A binder for this site on a Flavobacterium DNA-binding response regulator faces a mixed surface, where nonpolar side chains lie among acidic ones. It has to cover the former without stripping water from the latter and leaving their charges unpaired.

Target sequence: MIAVLIVEDEPLIAEDIKQTCLENKIEVAGIAYSLEDAITVLEEKKVDYVLLDIQLGNSNDGLEIGKRLSEEYFIPFSYITSFSDAQIVAQVKLTKPSGYLTKPFRNRDIIIQIELGLDIAARLHKPEMPNLKQINKMVTAELTQREYEMIIELCNGKSNIEIANSLFVSMNTVKTHLKNIFSKLDVKSRTELITKVFS

Starting design, an 83-residue minibinder with three helices: MTDREIWRERRREAADRLLARFRRLLGGGGAEAELDELEALLEALVNSPDPSTSRKPHRLRRLLRRLDDAAARERRRRRRRRR

Computed backbone of the complex, before any changes:
Amino acid sequence: MIAVLIVEDEPLIAEDIKQTCLENKIEVAGIAYSLEDAITVLEEKKVDYVLLDIQLGNSNDGLEIGKRLSEEYFIPFSYITSFSDAQIVAQVKLTKPSGYLTKPFRNRDIIIQIELGLDIAARLHKPEMPNLKQINKMVTAELTQREYEMIIELCNGKSNIEIANSLFVSMNTVKTHLKNIFSKLDVKSRTELITKVFS
Amino acid sequence: MTDREIWRERRREAADRLLARFRRLLGGGGAEAELDELEALLEALVNSPDPSTSRKPHRLRRLLRRLDDAAARERRRRRRRRR
């Protein structure tokens, strides 16, 4: 079941969005009235989509939350806000939302935003490479940033010579790094590495 | 219809739905004073000409928390009686 975080400081509107989600079999992970509340939910609960007002209280903290959703959490989101001027639109684009809805809105528009935003995100995100922190939970000796870069190339189907060219290193350097990577991940082949990374 | 009128109508609909939900969950019990307080507060918010952080949003948040807690207690009571 899809779990949505609602970030909106007007409680009546937040509760109305929540009820609309529940009526359409969408779970609500929480209502956050501030940046701090939103971060708490994102750290403690599963969140698949965020509905996000730009203005929270007297600040545009919604833009900071949107930036973190794109860059740290990798969770798709829509802005739902009263702001529509050109200056705000430029800042909004930099946070890479999946949608933007101005107030006032219809209940159906909320559901459309969630459904389309998830579909867009799914089409753009093939099974995603785990980040370096996630892969390092699989190993006892941590991978370097350079070793992680090589794993990315391997998972994209690159041959050893293609990796050497892409990373501007010799074939012997590629082979040395692969031995270290295989040892750290406790795998014996390229196929086992790929299987373990996407498990 | 102006954006202001549309937004007021939206808030009225939201308020009616919210009040109906809590009356369904808690009506006829010990929470009637809180339900009456909710109704009065929602009327004040819907009739406000301009939303403001200085207007009653903290009171509504606190009241909703109390009502959510009461509804959770009532839901647990009903489950225990069915068992």

All structures here are computed, and each effect comes from comparing modelled interfaces, not from measurement. Every variant is made from the best design so far, the incumbent, and judged against it.

## Variant 1: A14L

Binder A14, in helix 1, rests against target L12 and D16. Set A14L against the incumbent, and the predicted advantage goes to the incumbent. Leucine meets the same residues, but the binder shifts, and its losses include the salt bridge from R21 to target E15. The larger side chain probably lacks room.

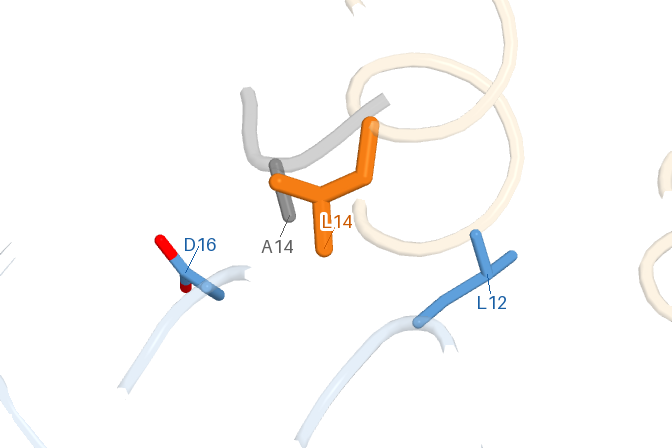
A14L beside target L12 and D16, with the old side chain gray, the new one orange and target residues blue. In every panel, a dashed line is a polar contact in that particular model; the text counts only contacts that most of the models share.

## Variant 2: R17Y

Binder R17, in helix 1, forms salt bridges with target D16 and E23, hydrogen-bonds to T20 and touches Q19. R17Y hurts predicted binding. No reliable placement emerges for the variant, but tyrosine presumably cannot replace a positive charge between two carboxylates.

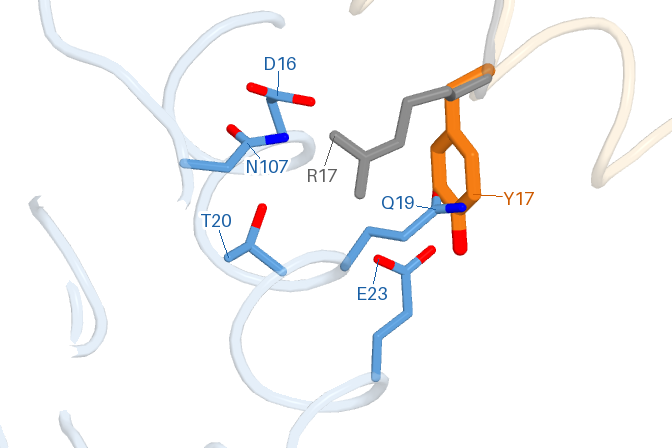
R17Y, superimposed on the incumbent's pose, with target D16, Q19, T20 and E23.

## Variant 3: L42Y

Binder L42 reaches from helix 2 to target L12. With L42Y present, the binder's hold is expected to loosen. The modelled arrangement is uncertain, so crowding by the larger, more polar ring is only a possible cause.

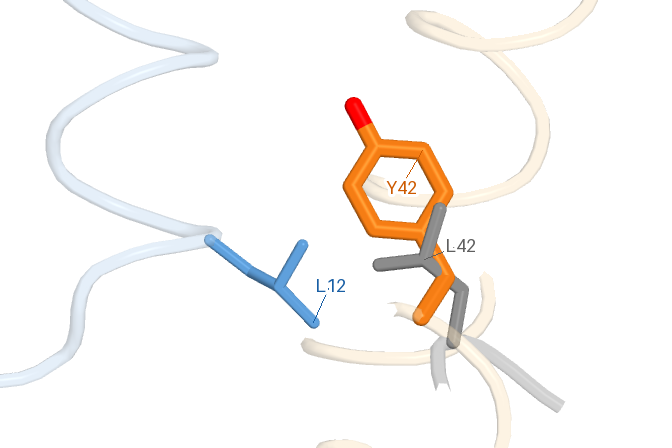
L42Y near target L12.

## Variant 4: R61Y

Binder R61, in helix 3, hydrogen-bonds to the backbone of target D9 and lies against P11 and Y33. Predicted binding after R61Y is weaker. Tyrosine keeps only the Y33 contact, which suggests that ring packing does not make up for arginine's reach and backbone bond.

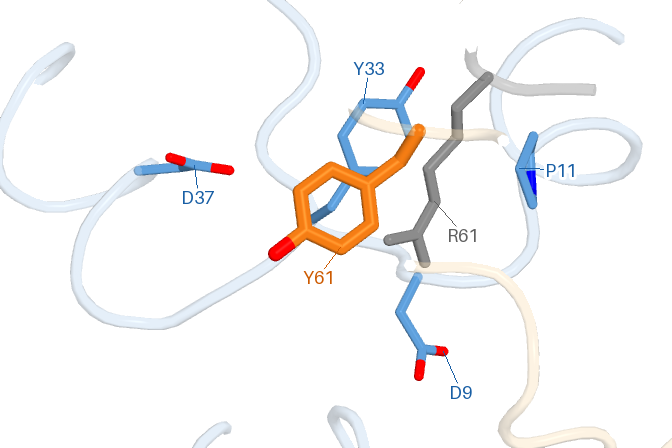
R61Y with target D9, P11, Y33 and D37.

## Variant 5: R10F

Binder R10, in helix 1, pairs with target D16 and hydrogen-bonds to N107 and the backbone of F105. When R10F is introduced, the modelled complex is tighter, and the variant becomes the incumbent.

The ring settles against target I13, P104 and F105. The binder shifts, so that its R17 gains a hydrogen bond to target N107 and its R21 trades target E15 for Q19. Covering this nonpolar patch probably repays the lost polar bonds, which must compete with water.

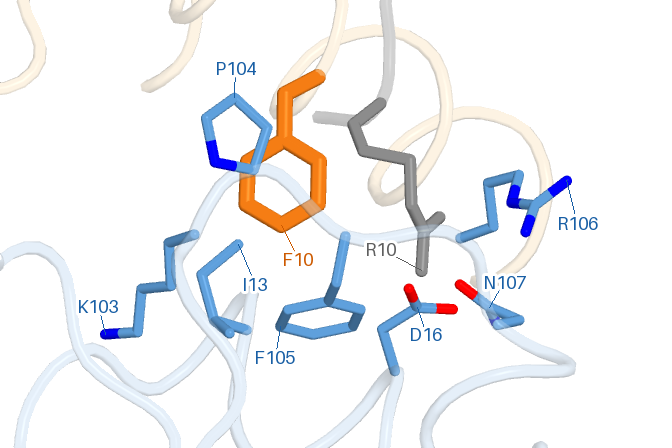
R10F among target I13, D16, P104, F105 and N107.

## Variant 6: L60A

Binder L60, in helix 3, contacts target P11 and L12. Between L60A and the incumbent, the computed advantage lies with the variant, which is carried forward.

Alanine touches only P11. Elsewhere, binder F22 reaches target E15, binder L64 reaches target P11, and binder R21 exchanges its hydrogen bond to target Q19 for a salt bridge with D16. Removing bulk may let the surrounding side chains seat better.

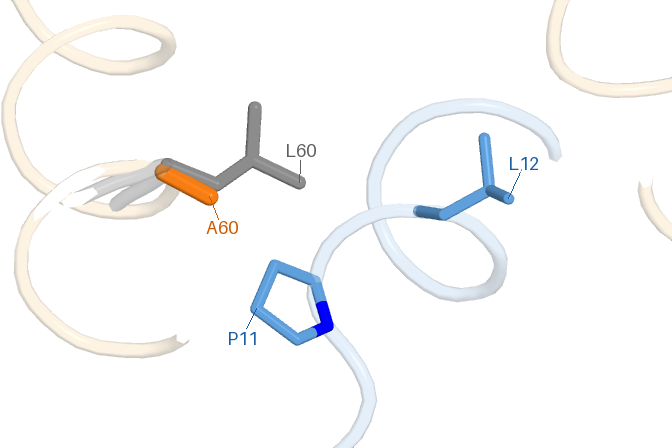
L60A beside target P11 and L12.

## Variant 7: F22H

Binder F22, in helix 1, now lies against target E15. In the computed comparison, F22H hurts binding. Histidine finds no lasting partner, and binder D68 loses its packing against target K18. A smaller, more polar ring seems less suited to covering the methylene groups of glutamate.

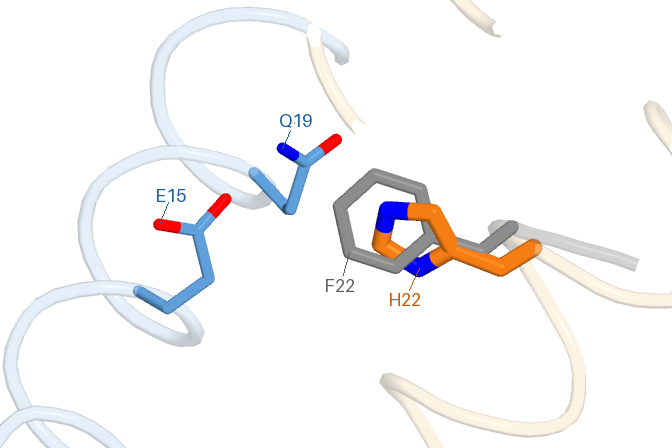
F22H with target E15 and Q19.

## Variant 8: F22M

F22M replaces the same ring on target E15 with a flexible nonpolar chain. With this substitution, the binder's grip is predicted to loosen. Methionine only grazes target E15 and Q19, while binder R11 loses target L12 and binder R61 loses target D9 and P11. Taken with histidine, this suggests that both the shape and the nonpolar face of phenylalanine matter.

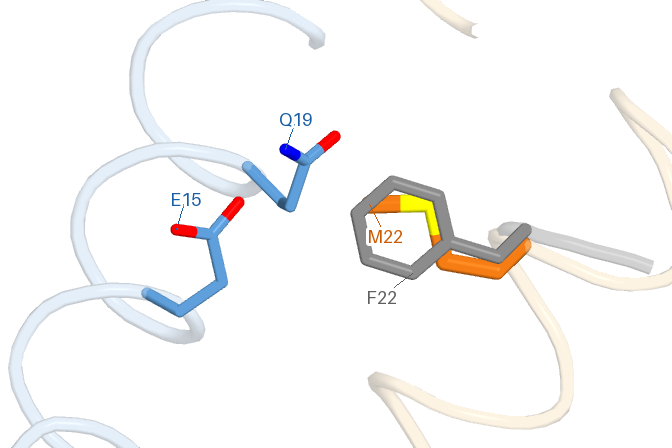
F22M with target E15 and Q19.

## Variant 9: R11P

Binder R11, in helix 1, forms a salt bridge with target E10 and leans on L12. Computed binding after R11P is far weaker. The variant has no dependable pose. Proline removes the charge and lacks the backbone NH that a helix uses for hydrogen bonding, and either defect could contribute.

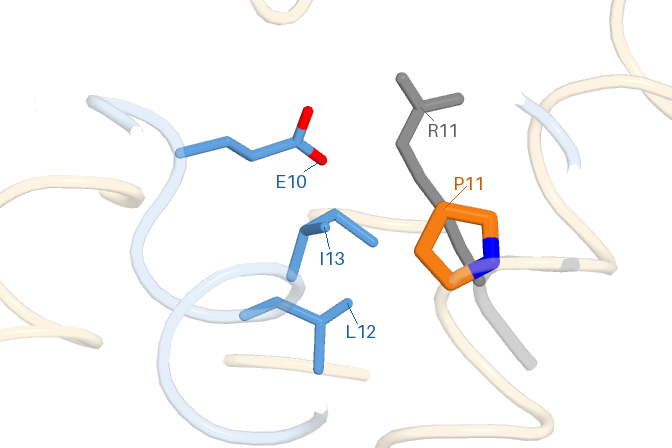
R11P, superimposed on the incumbent's pose, with target E10, L12 and I13.

## Variant 10: P57Q

Binder P57, in helix 3, only brushes target P11. Introducing P57Q gives a tighter predicted complex and a new incumbent. Glutamine lies more fully against P11, and binder S52, in the nearby loop, now touches and hydrogen-bonds to target D9. The gain may come from the new side chain, from freeing the backbone of proline's constraint, or from both.

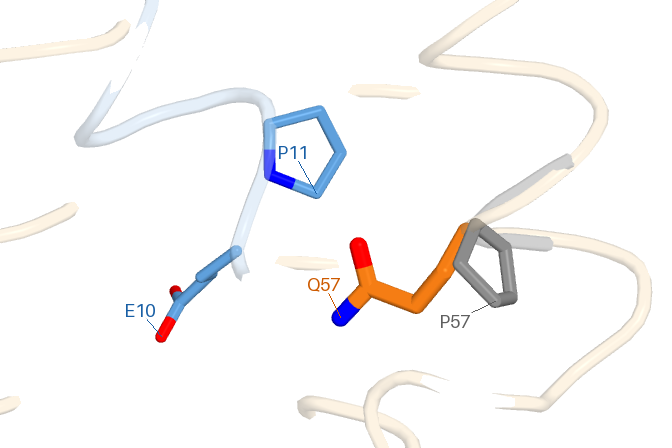
P57Q beside target E10 and P11.

## Variant 11: L64R

Binder L64, in helix 3, sits against target P11 and E15. Compared with L64R, the incumbent has a large predicted advantage.

Arginine pairs with E15 and hydrogen-bonds to target Y33, but leaves P11 and approaches the positive charge of target K18. The pose shifts and, despite some new packing, binder R11, A14 and F22 lose interactions with target E10, L12 and E15, respectively. Repulsion and displacement probably outweigh the added salt bridge.

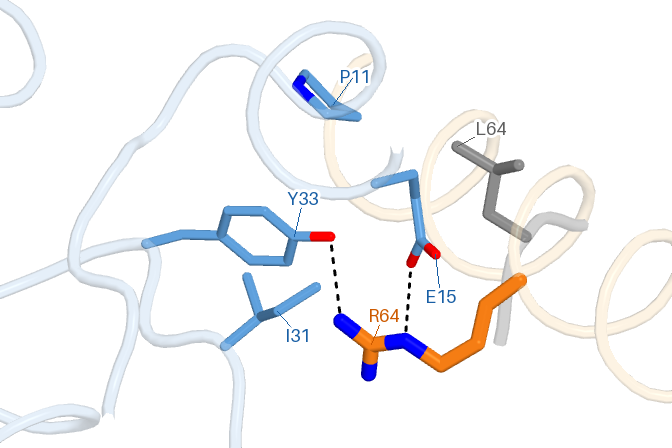
L64R among target P11, E15, I31 and Y33.

## Variant 12: A14L

In the present incumbent, binder A14 still rests on target L12 and D16. Evaluated in this setting, A14L hurts predicted binding. Leucine adds a contact with target I13, but binder L42 loses target L12, and binder R17 touches target N107 without its former hydrogen bond. In both backgrounds, bulk here appears to disturb other contacts.

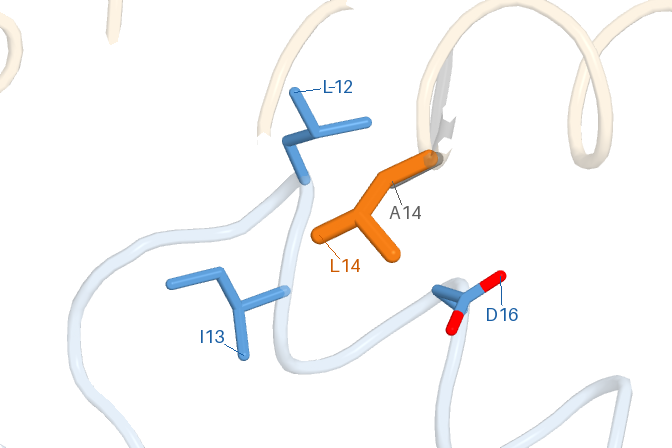
A14L with target L12, I13 and D16.

## Variant 13: D3E

Binder D3, early in helix 1, has no persistent contact with the target. With D3E in place, the hold is expected to stay about the same, and the incumbent remains. Glutamate finds no partner either, as seems reasonable for a conservative substitution outside the interface.

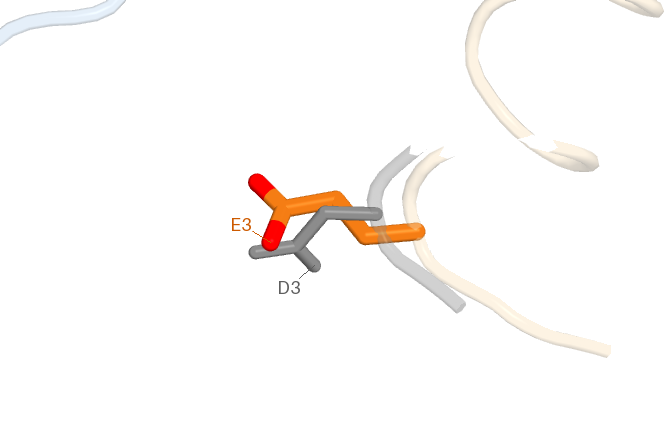
D3E, with no target residue near enough to be drawn.

## Variant 14: R61W

Binder R61 still bonds to the backbone of target D9 and touches P11 and Y33. Modelled binding after R61W is weaker. Tryptophan covers target P11, I31 and Y33 but makes no bond to D9. Binder S52 also loses target D9, and binder L42 loses target L12. Both aromatic substitutions give up the backbone hydrogen bond, pointing to it as a likely reason to keep arginine.

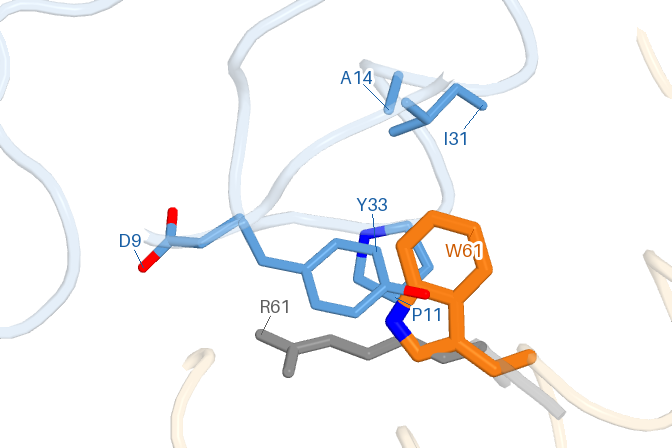
R61W with target D9, P11, I31 and Y33.

## Variant 15: R75I

Binder R75, in helix 3, hydrogen-bonds to target Q19. When R75I is introduced, the predicted complex is about as tight as before, and the substitution is not kept. Isoleucine makes no stable contact. Binder R21 takes up a hydrogen bond to Q19 while losing its salt bridge to target D16, and binder F22 leaves target E15. The bond from R75 appears replaceable.

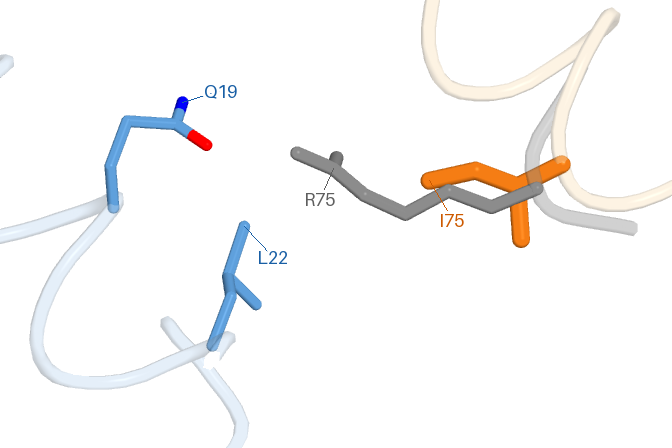
R75I near target Q19 and L22.

## Variant 16: Q57L

Binder Q57 lies against target P11. Weighing Q57L against the incumbent, the prediction favors the incumbent by a wide margin. Leucine still touches P11 and binder L18 gains packing on target L12 and D16, but binder S52 lets go of target D9. A nonpolar side chain may be poorly suited to this acidic neighborhood, though the contacts do not explain the size of the loss.

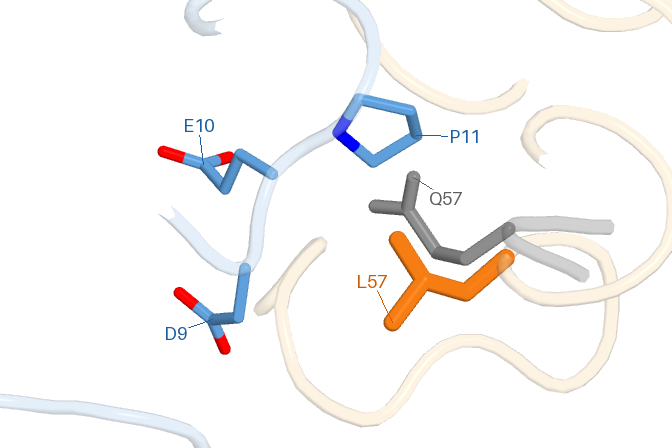
Q57L beside target D9, E10 and P11.

## Variant 17: Q57N

Q57N shortens the binder side chain resting on target P11 while keeping its amide. It neither helps nor hurts computed binding appreciably, so glutamine stays. Asparagine retains P11, yet binder S52 again loses target D9. That loss alone is therefore unlikely to explain the leucine result, and polarity at position 57 is the more plausible distinction.

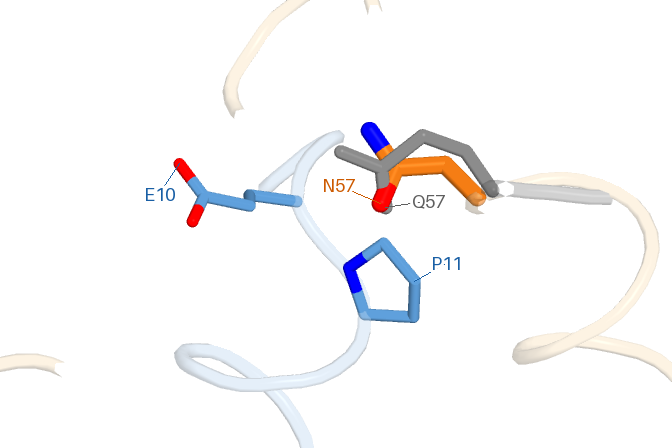
Q57N beside target E10 and P11.

## What the site favors

The best design is R10F/P57Q/L60A, which is predicted to bind far better than the starting design and has a confidently modelled interface.

Final sequence: MTDREIWREFRREAADRLLARFRRLLGGGGAEAELDELEALLEALVNSPDPSTSRKQHRARRLLRRLDDAAARERRRRRRRRR

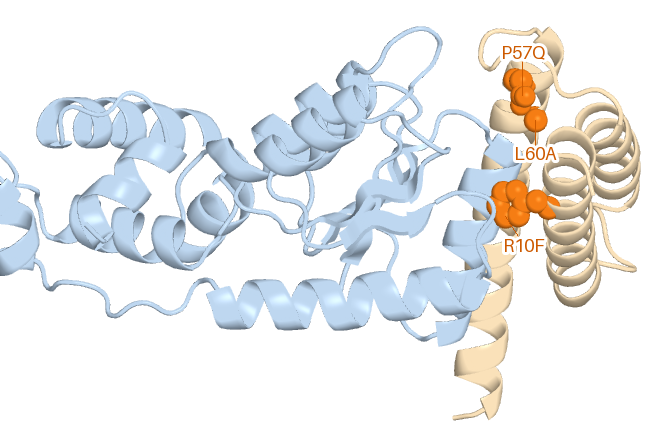
The final complex, with the target pale blue, the binder pale orange and the side chains of R10F/P57Q/L60A as orange spheres.

The predictions favor a binder that fits two nonpolar patches. On target I13, P104 and F105, they prefer phenylalanine to arginine at binder position 10, with binder I6 and W7 also covering P104. Around target P11 and L12, they favor small side chains at binder positions 14 and 60 and leucines at 42 and 64. Binder F22 suits the flank of target E15 better than histidine or methionine does.

At the polar margins, the models favor arginine at binder positions 11 and 17, facing target E10 and D16, and at 61, reaching the backbone of target D9. Binder position 57 does best with an amide, while positions 3 and 75 tolerate the substitutions tried.

The largest predicted penalties come from proline at binder position 11, leucine at 57, and arginine at 64, close to target K18. Added bulk at binder position 14 and aromatic rings at 17, 42 or 61 are also disfavored. In these models, a new contact has to be weighed against whatever it displaces elsewhere.